# Designing a minibinder for SecB

The target is the bacterial protein-export chaperone SecB.

Target sequence: MKIKLLDYRVVDLRLQASEQDSHMEMASNDLSLEVGQFYPDDEKNIFGIGFKVSFGQEGFNVKAEMRFFFEIDSVITEDFKNGPFPAINAPAIAFPYLRSFLSILTMQAGYAPVMIPSVNFVEFAKRAVKNETSNK

Starting binder: NERLSEKELEEALQYIKDYFTKQGYLEEYEEVVKSLNEEKKQEFAEIMGITIKIAEEQGLIADILGLLFSFAN

Computed backbone of the complex, before any changes:
């Protein structure tokens, strides 16, 4: 199977200075990430993933959404959608671009550059399977 | 979901091992693989092998090291 990263873009972004009484330890340790999948109706061989990230550092916080679109060399099936590729492989391929964007953003905004840590996408995939079977 | 034969699994693991050896993370690779049972080795070999192949063939930067540690307990 051949996969191509077509494009990506930031679709939502907020960087906000925070008050000094927000305290350094809380700002430096708050990181939240959500990972989503999209399947455009009019494109049978294209899928997307999206990252919603939120974090705080000393003196500021960031919220961002970044979306990535991939092309594969076959029609996307239900087995593909439920498999590891969109849940694990594609997020792992896309994630360095999110990391690089946030580092450049924070540096250019006049703050210490932020390098978000690696994410356990295998664990995200386990959560999706667990939710699917939760209708008991 | 076709299982890799014993030979195919060994070849895939060697391919992944060679990748991490070149990157300077052989010790990390071996530690993770040692912790995997046979079923998890099958999953690991398929996910890691395909991801590395795509990244190398298309010149993409992928979080391969982060993905490795996603298989560690």

Every structure and binding outcome here comes from a model, and none has been measured.

## The third and fourth helices

Do threonine 51 to leucine and alanine 62 to proline leave the target more firmly bound? No, predicted binding weakens. Binder Thr51 originally hydrogen-bonds to SecB's Asn89, and both it and Ala62 touch SecB's Ile93. Leucine's side chain cannot make that bond, but the variant has no reliable pose, so neither mutation can be singled out.

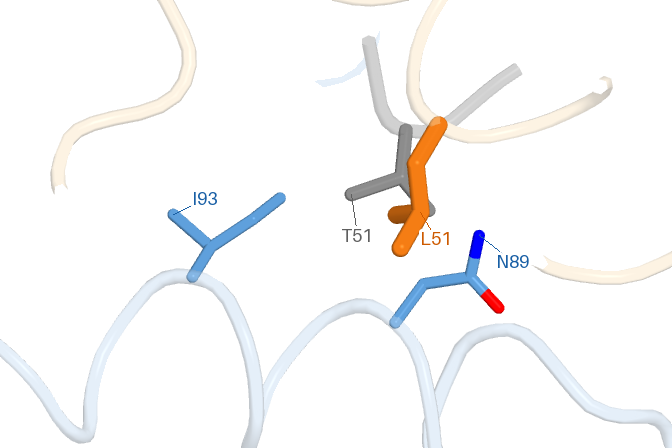
Threonine 51 to leucine near SecB's Asn89 and Ile93, with old side chains gray, new ones orange and target residues blue. Only one of the repeated predictions is pictured each time, with dashes for its possible hydrogen bonds; the description keeps to bonds found in a majority of the models.

With glutamate 2 to methionine and leucine 67 to valine, does the binder become less sticky? No, it is predicted to be far stickier, and this becomes the parent sequence. Binder position 2 makes no lasting contact either way, while position 67 trades SecB's Ala92 for Ile88. The binder's Asp63 gains packing against target Ala92 and Phe121. The shorter valine may let the fourth helix settle better, though it is not tested alone.

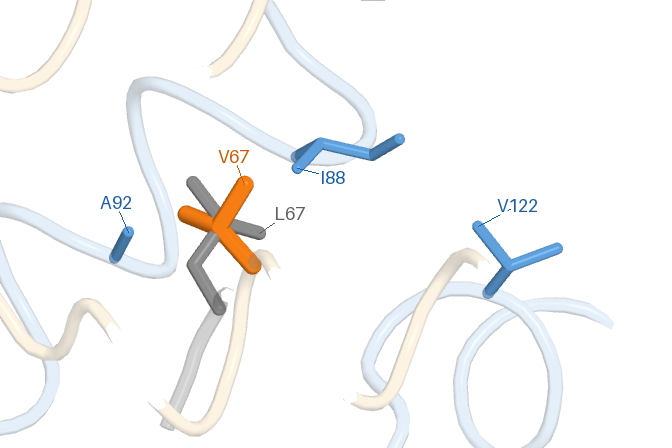
Leucine 67 to valine with SecB's Ile88, Ala92 and Val122.

Do isoleucine 50 to lysine, aspartate 63 to glutamate and leucine 65 to valine add affinity? No, predicted affinity falls sharply, with no dependable pose. In the parent sequence, Ile50 rests on SecB's Phe85 and Leu65 grazes its Ser118. The binder's Asp63 forms a salt bridge with target Arg99 and hydrogen bonds with Ser118 and the Ala92 backbone. Glutamate may be too long for that network, or lysine's charge may be unwelcome beside Phe85.

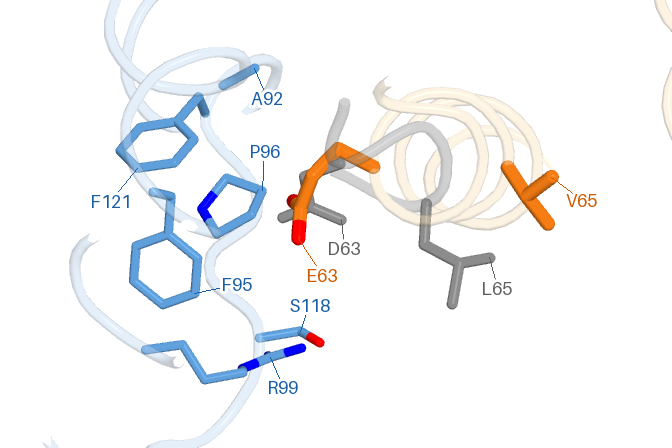
Aspartate 63 to glutamate and leucine 65 to valine with SecB's Ala92, Phe95, Pro96, Arg99, Ser118 and Phe121.

Do asparagine 1 to serine, threonine 51 to leucine and serine 70 to glycine destabilize the association? Yes, the modelled complex is much less stable. Binder position 1 stays off the interface. Leu51 packs against SecB's Ala92 and Ile93 but gives up the Asn89 hydrogen bond, and Gly70 loses serine's bond to the target's Phe121 backbone. The binder's Asp63 also loses its salt bridge, so the new packing may not repay the missing polar contacts.

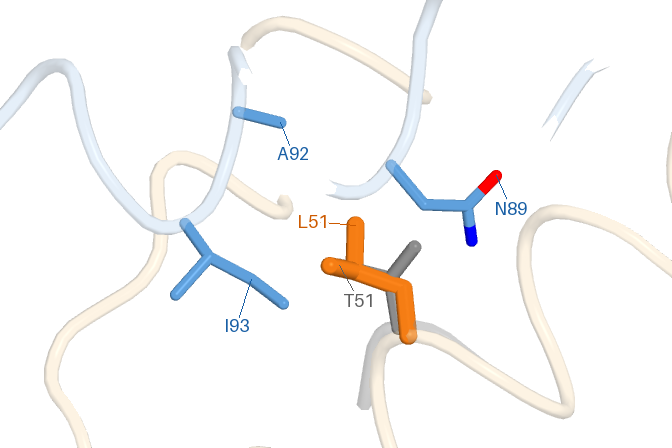
Threonine 51 to leucine with SecB's Asn89, Ala92 and Ile93.

Could glycine 66 to aspartate with serine 70 to glycine improve affinity? No, predicted affinity drops steeply, and no convincing pose emerges. Binder Gly66 lies beside SecB's Ser118, Val119 and Phe121, where a charged side chain may not fit. The accompanying mutation removes Ser70's hydrogen bond and its packing on target Ile88.

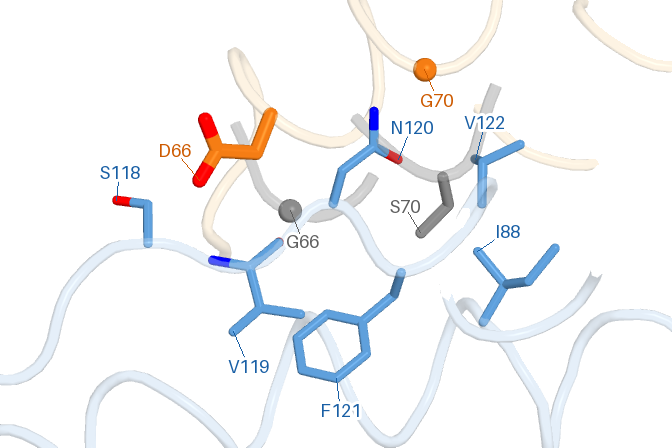
Glycine 66 to aspartate and serine 70 to glycine with SecB's Ile88 and residues 118 to 122.

Does isoleucine 52 to valine, alongside glycine 66 to aspartate and serine 70 to glycine, reduce affinity? Yes, the predicted loss is large, again without a reliable pose. Binder Ile52 has no regular contact with SecB, and trimming it does not offset the other pair.

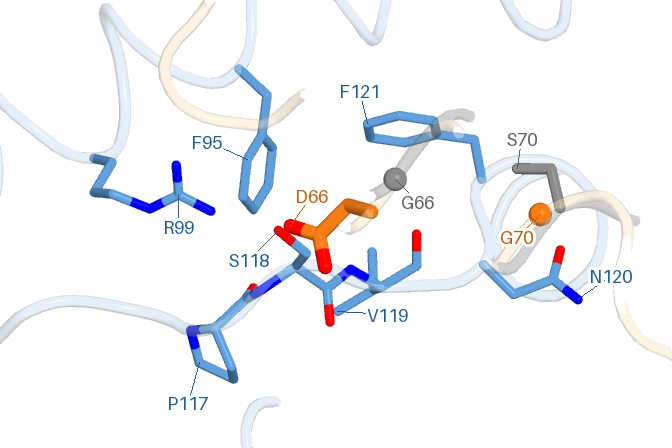
Glycine 66 to aspartate and serine 70 to glycine, overlaid on the parent sequence's pose, with SecB's Phe95, Arg99 and residues 117 to 121.

## The third helix's packing face

Do glutamate 46 to methionine and isoleucine 54 to valine give a firmer hold? No, the computed hold is far weaker. Binder position 46 remains out of contact, and Val54 touches SecB's Ile3 and Ile93 just as isoleucine does. The contacts do not explain this loss.

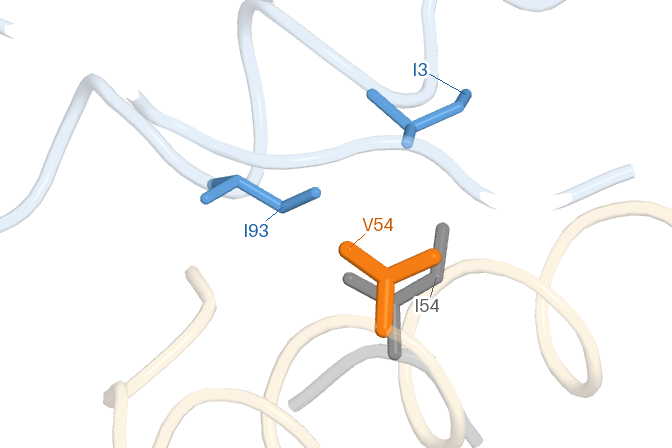
Isoleucine 54 to valine with SecB's Ile3 and Ile93.

With isoleucine 50 to valine, isoleucine 54 to valine and valine 67 to leucine, is the binder less sticky? Yes, less sticky in the model. Binder Val50 keeps its contact with SecB's Phe85, and Val54 now reaches that ring too. Leu67 moves from target Ile88 back to Ala92, while the binder's Asp63 loses packing on Ala92 and Phe95. This fits a preference for valine at 67, without isolating it.

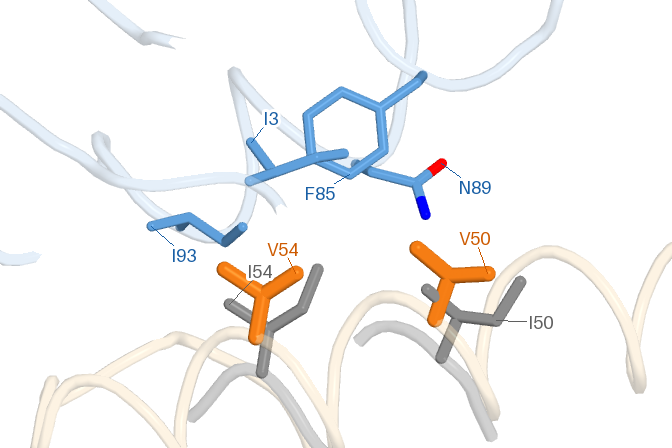
Isoleucines 50 and 54 to valine with SecB's Ile3, Phe85, Asn89 and Ile93.

## The connecting loop and its neighbors

Do leucine 60 to glutamine, leucine 65 to glutamate and glycine 66 to leucine bring a gain in affinity? No, predicted affinity falls a long way, and the pose is uncertain. Binder Leu60 lightly touches SecB's Ile93 and Tyr97, and Leu65 brushes its Ser118. Both turn polar, while position 66 gains bulk where the helix may need to lie close to the target.

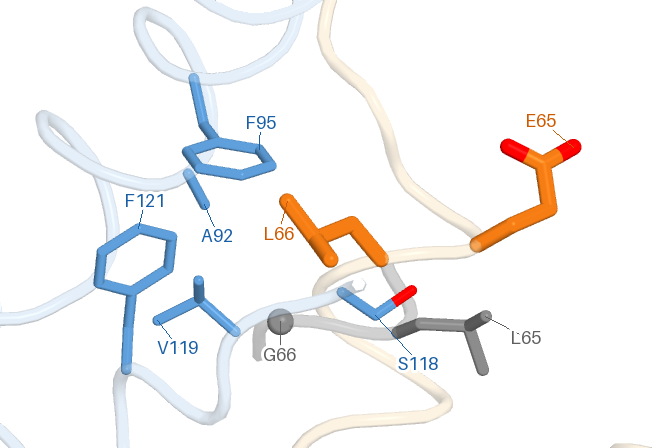
Glycine 66 to leucine and leucine 65 to glutamate with SecB's Ala92, Phe95, Ser118, Val119 and Phe121.

Do alanine 62 to threonine, leucine 65 to phenylalanine and phenylalanine 71 to tryptophan make the association less stable? Yes, far less stable by prediction, with no trustworthy pose. All three original residues only skim SecB: Ala62 at target Ala92, Ile93 and Pro96, Leu65 at Ser118, and Phe71 at Ile88. Every replacement is larger, so a light contact may not mean there is room to spare.

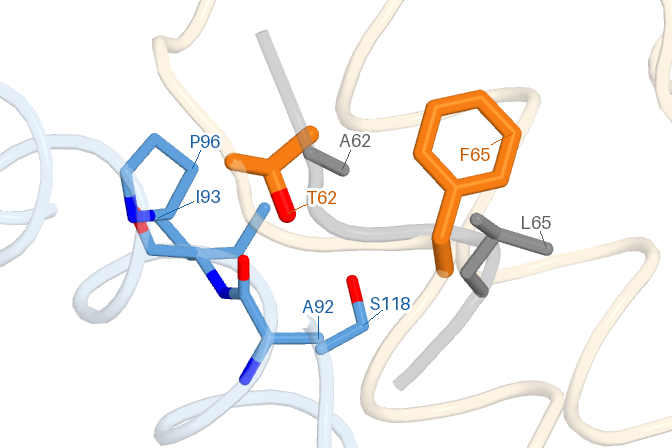
Alanine 62 to threonine and leucine 65 to phenylalanine, overlaid on the parent sequence's pose, with SecB's Ala92, Ile93, Pro96 and Ser118.

Might isoleucine 54 to valine, alanine 62 to proline and serine 70 to glycine improve affinity? Yes, predicted affinity rises, and this variant becomes the parent sequence. Binder Val54 adds SecB's Phe85 to its Ile3 and Ile93 contacts, and Pro62 packs against Ile93, perhaps stiffening the loop too. Gly70 gives up serine's hydrogen bond, while the binder's Gln58 and Leu60 engage target Leu5. Each mutation has already appeared in a losing variant, so their value seems to depend on their company.

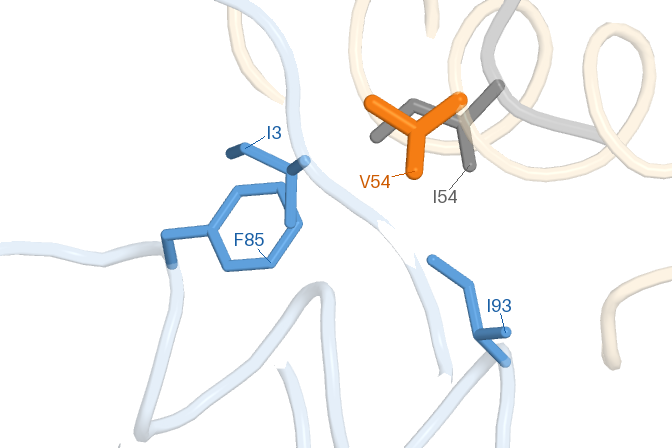
Isoleucine 54 to valine with SecB's Ile3, Phe85 and Ile93.

Do glutamine 58 to serine, leucine 60 to valine and phenylalanine 69 to leucine reduce affinity? Yes, modelled affinity declines. Binder Ser58 hydrogen-bonds to the backbone of SecB's Ile3 instead of Leu5, and loses glutamine's packing on Lys4 and Leu5. Val60 keeps target Tyr97 but also loses Leu5, whereas Leu69 retains Ser118 and Asn120. The shorter side chains at 58 and 60 probably lack the reach to cover SecB's strand.

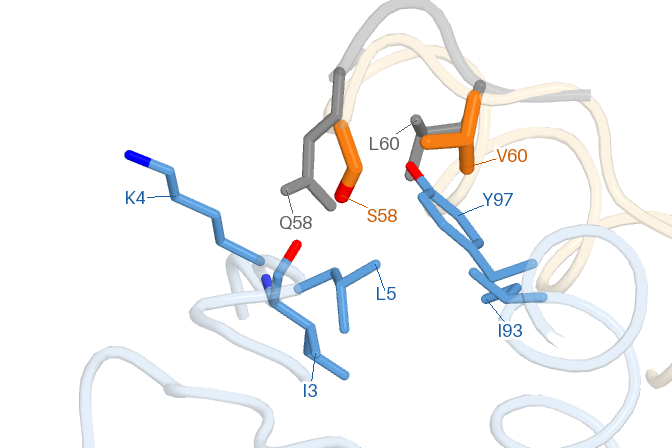
Glutamine 58 to serine and leucine 60 to valine with SecB's Ile3, Lys4, Leu5, Ile93 and Tyr97.

## Around SecB's helical surface

Do lysine 22 to arginine, threonine 51 to leucine and alanine 55 to histidine tighten the grip? No, the predicted grip loosens. Binder position 22 stays out of contact, and His55 loses alanine's faint touch on SecB's Ile93. Leu51 again swaps the hydrogen bond to target Asn89 for packing, and the binder's Val54 loses target Ile3 and Phe85. Leucine at 51 has lost in three different combinations, which suggests that threonine's hydroxyl matters.

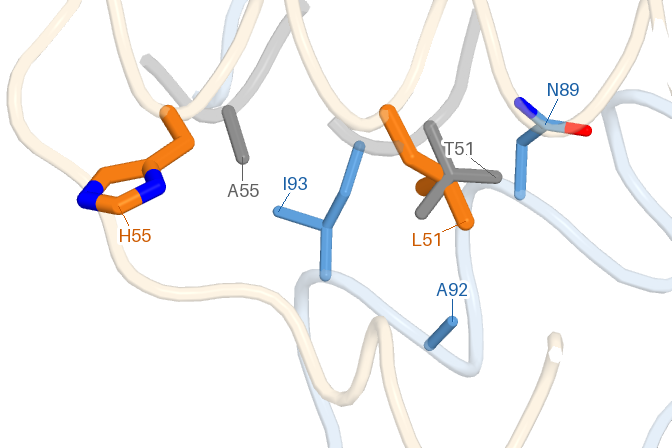
Threonine 51 to leucine and alanine 55 to histidine with SecB's Asn89, Ala92 and Ile93.

With proline 62 to valine and glycine 66 to phenylalanine, does stickiness fall? Yes, predicted stickiness falls greatly, leaving no credible pose. In the parent sequence, Pro62 packs on SecB's Ile93 and Gly66 makes a backbone-to-backbone hydrogen bond with its Phe121. An aromatic ring at 66 probably blocks so close an approach, as aspartate and leucine may do.

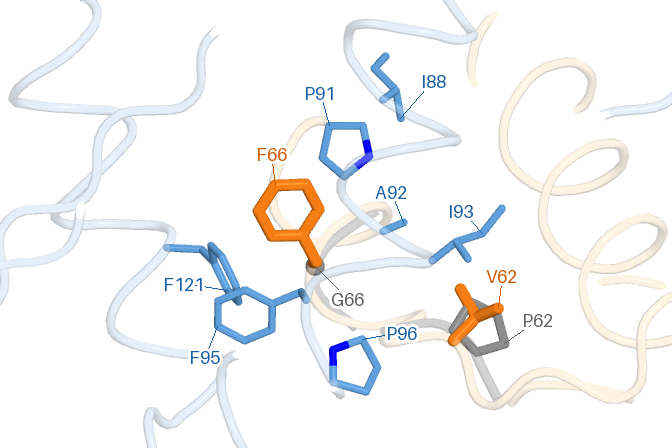
Proline 62 to valine and glycine 66 to phenylalanine with SecB's Ile88, Pro91, Ala92, Ile93, Phe95, Pro96 and Phe121.

Are alanine 55 to tyrosine and proline 62 to leucine an affinity-raising pair? No, computed affinity is much lower, and the pose is unresolved. Binder Ala55 grazes SecB's Ile93 and Pro62 rests against it. Two bulkier side chains could crowd that residue, and the loop also loses proline's rigidity.

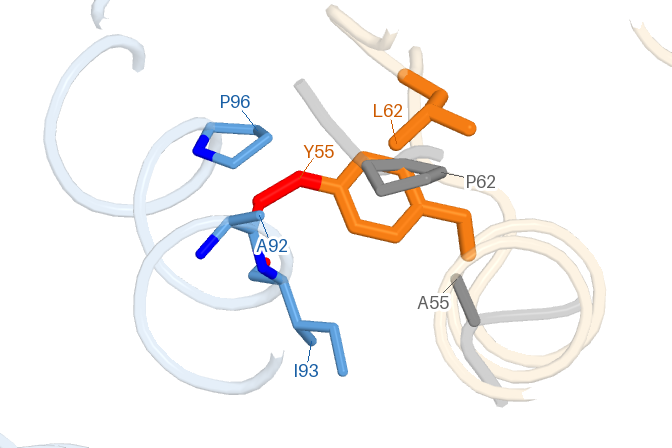
Alanine 55 to tyrosine and proline 62 to leucine with SecB's Ala92, Ile93 and Pro96.

Do asparagine 1 to serine, glutamate 46 to methionine and isoleucine 50 to threonine destabilize the association? No, it is predicted to be more stable, and all three carry forward. Binder positions 1 and 46 have no lasting target contact before or after. Thr50 packs on SecB's Phe85 as isoleucine does, keeping a branched shape while adding a hydroxyl. The contacts leave the gain unexplained.

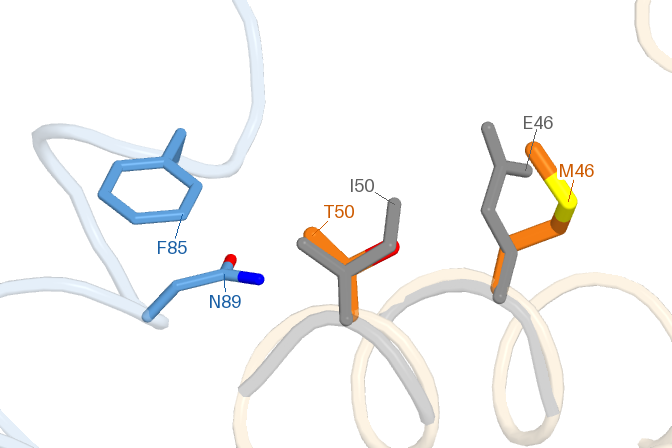
Isoleucine 50 to threonine and glutamate 46 to methionine with SecB's Phe85 and Asn89.

## What SecB wants from a binder

That last variant is the best overall, with a confidently modelled interface and far better predicted binding than the starting design.

Final binder: SMRLSEKELEEALQYIKDYFTKQGYLEEYEEVVKSLNEEKKQEFAMIMGTTIKVAEEQGLIPDILGVLFGFAN

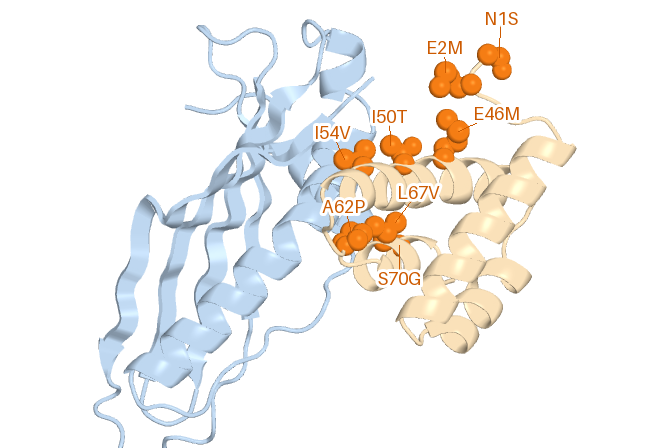
The whole final complex, with SecB pale blue, the binder pale orange and side chains that differ from the start as orange spheres.

The predictions favor compact, branched side chains against SecB's hydrophobic helical surface: binder Ile47 on target Pro84 and Ile88, Thr50 on Phe85, Val54 on Ile3, Phe85 and Ile93, and Val67 on Ile88. The binder's Pro62 fits against target Ile93, while its longer Gln58 and Leu60 reach target Leu5.

They also favor keeping the polar anchors. Binder Thr51 hydrogen-bonds to SecB's Asn89, and Asp63 ties together target Ala92, Arg99 and Ser118. The backbones of binder Gly66 and Phe69 bond to target Phe121 and Asn120, respectively.

The predictions argue against any side chain at binder position 66, leucine at 51, extra bulk at 55 or 62, shortening 58 and 60, and disturbing Asp63 or Leu65. Since every variant combines mutations, these preferences remain inferences about individual positions.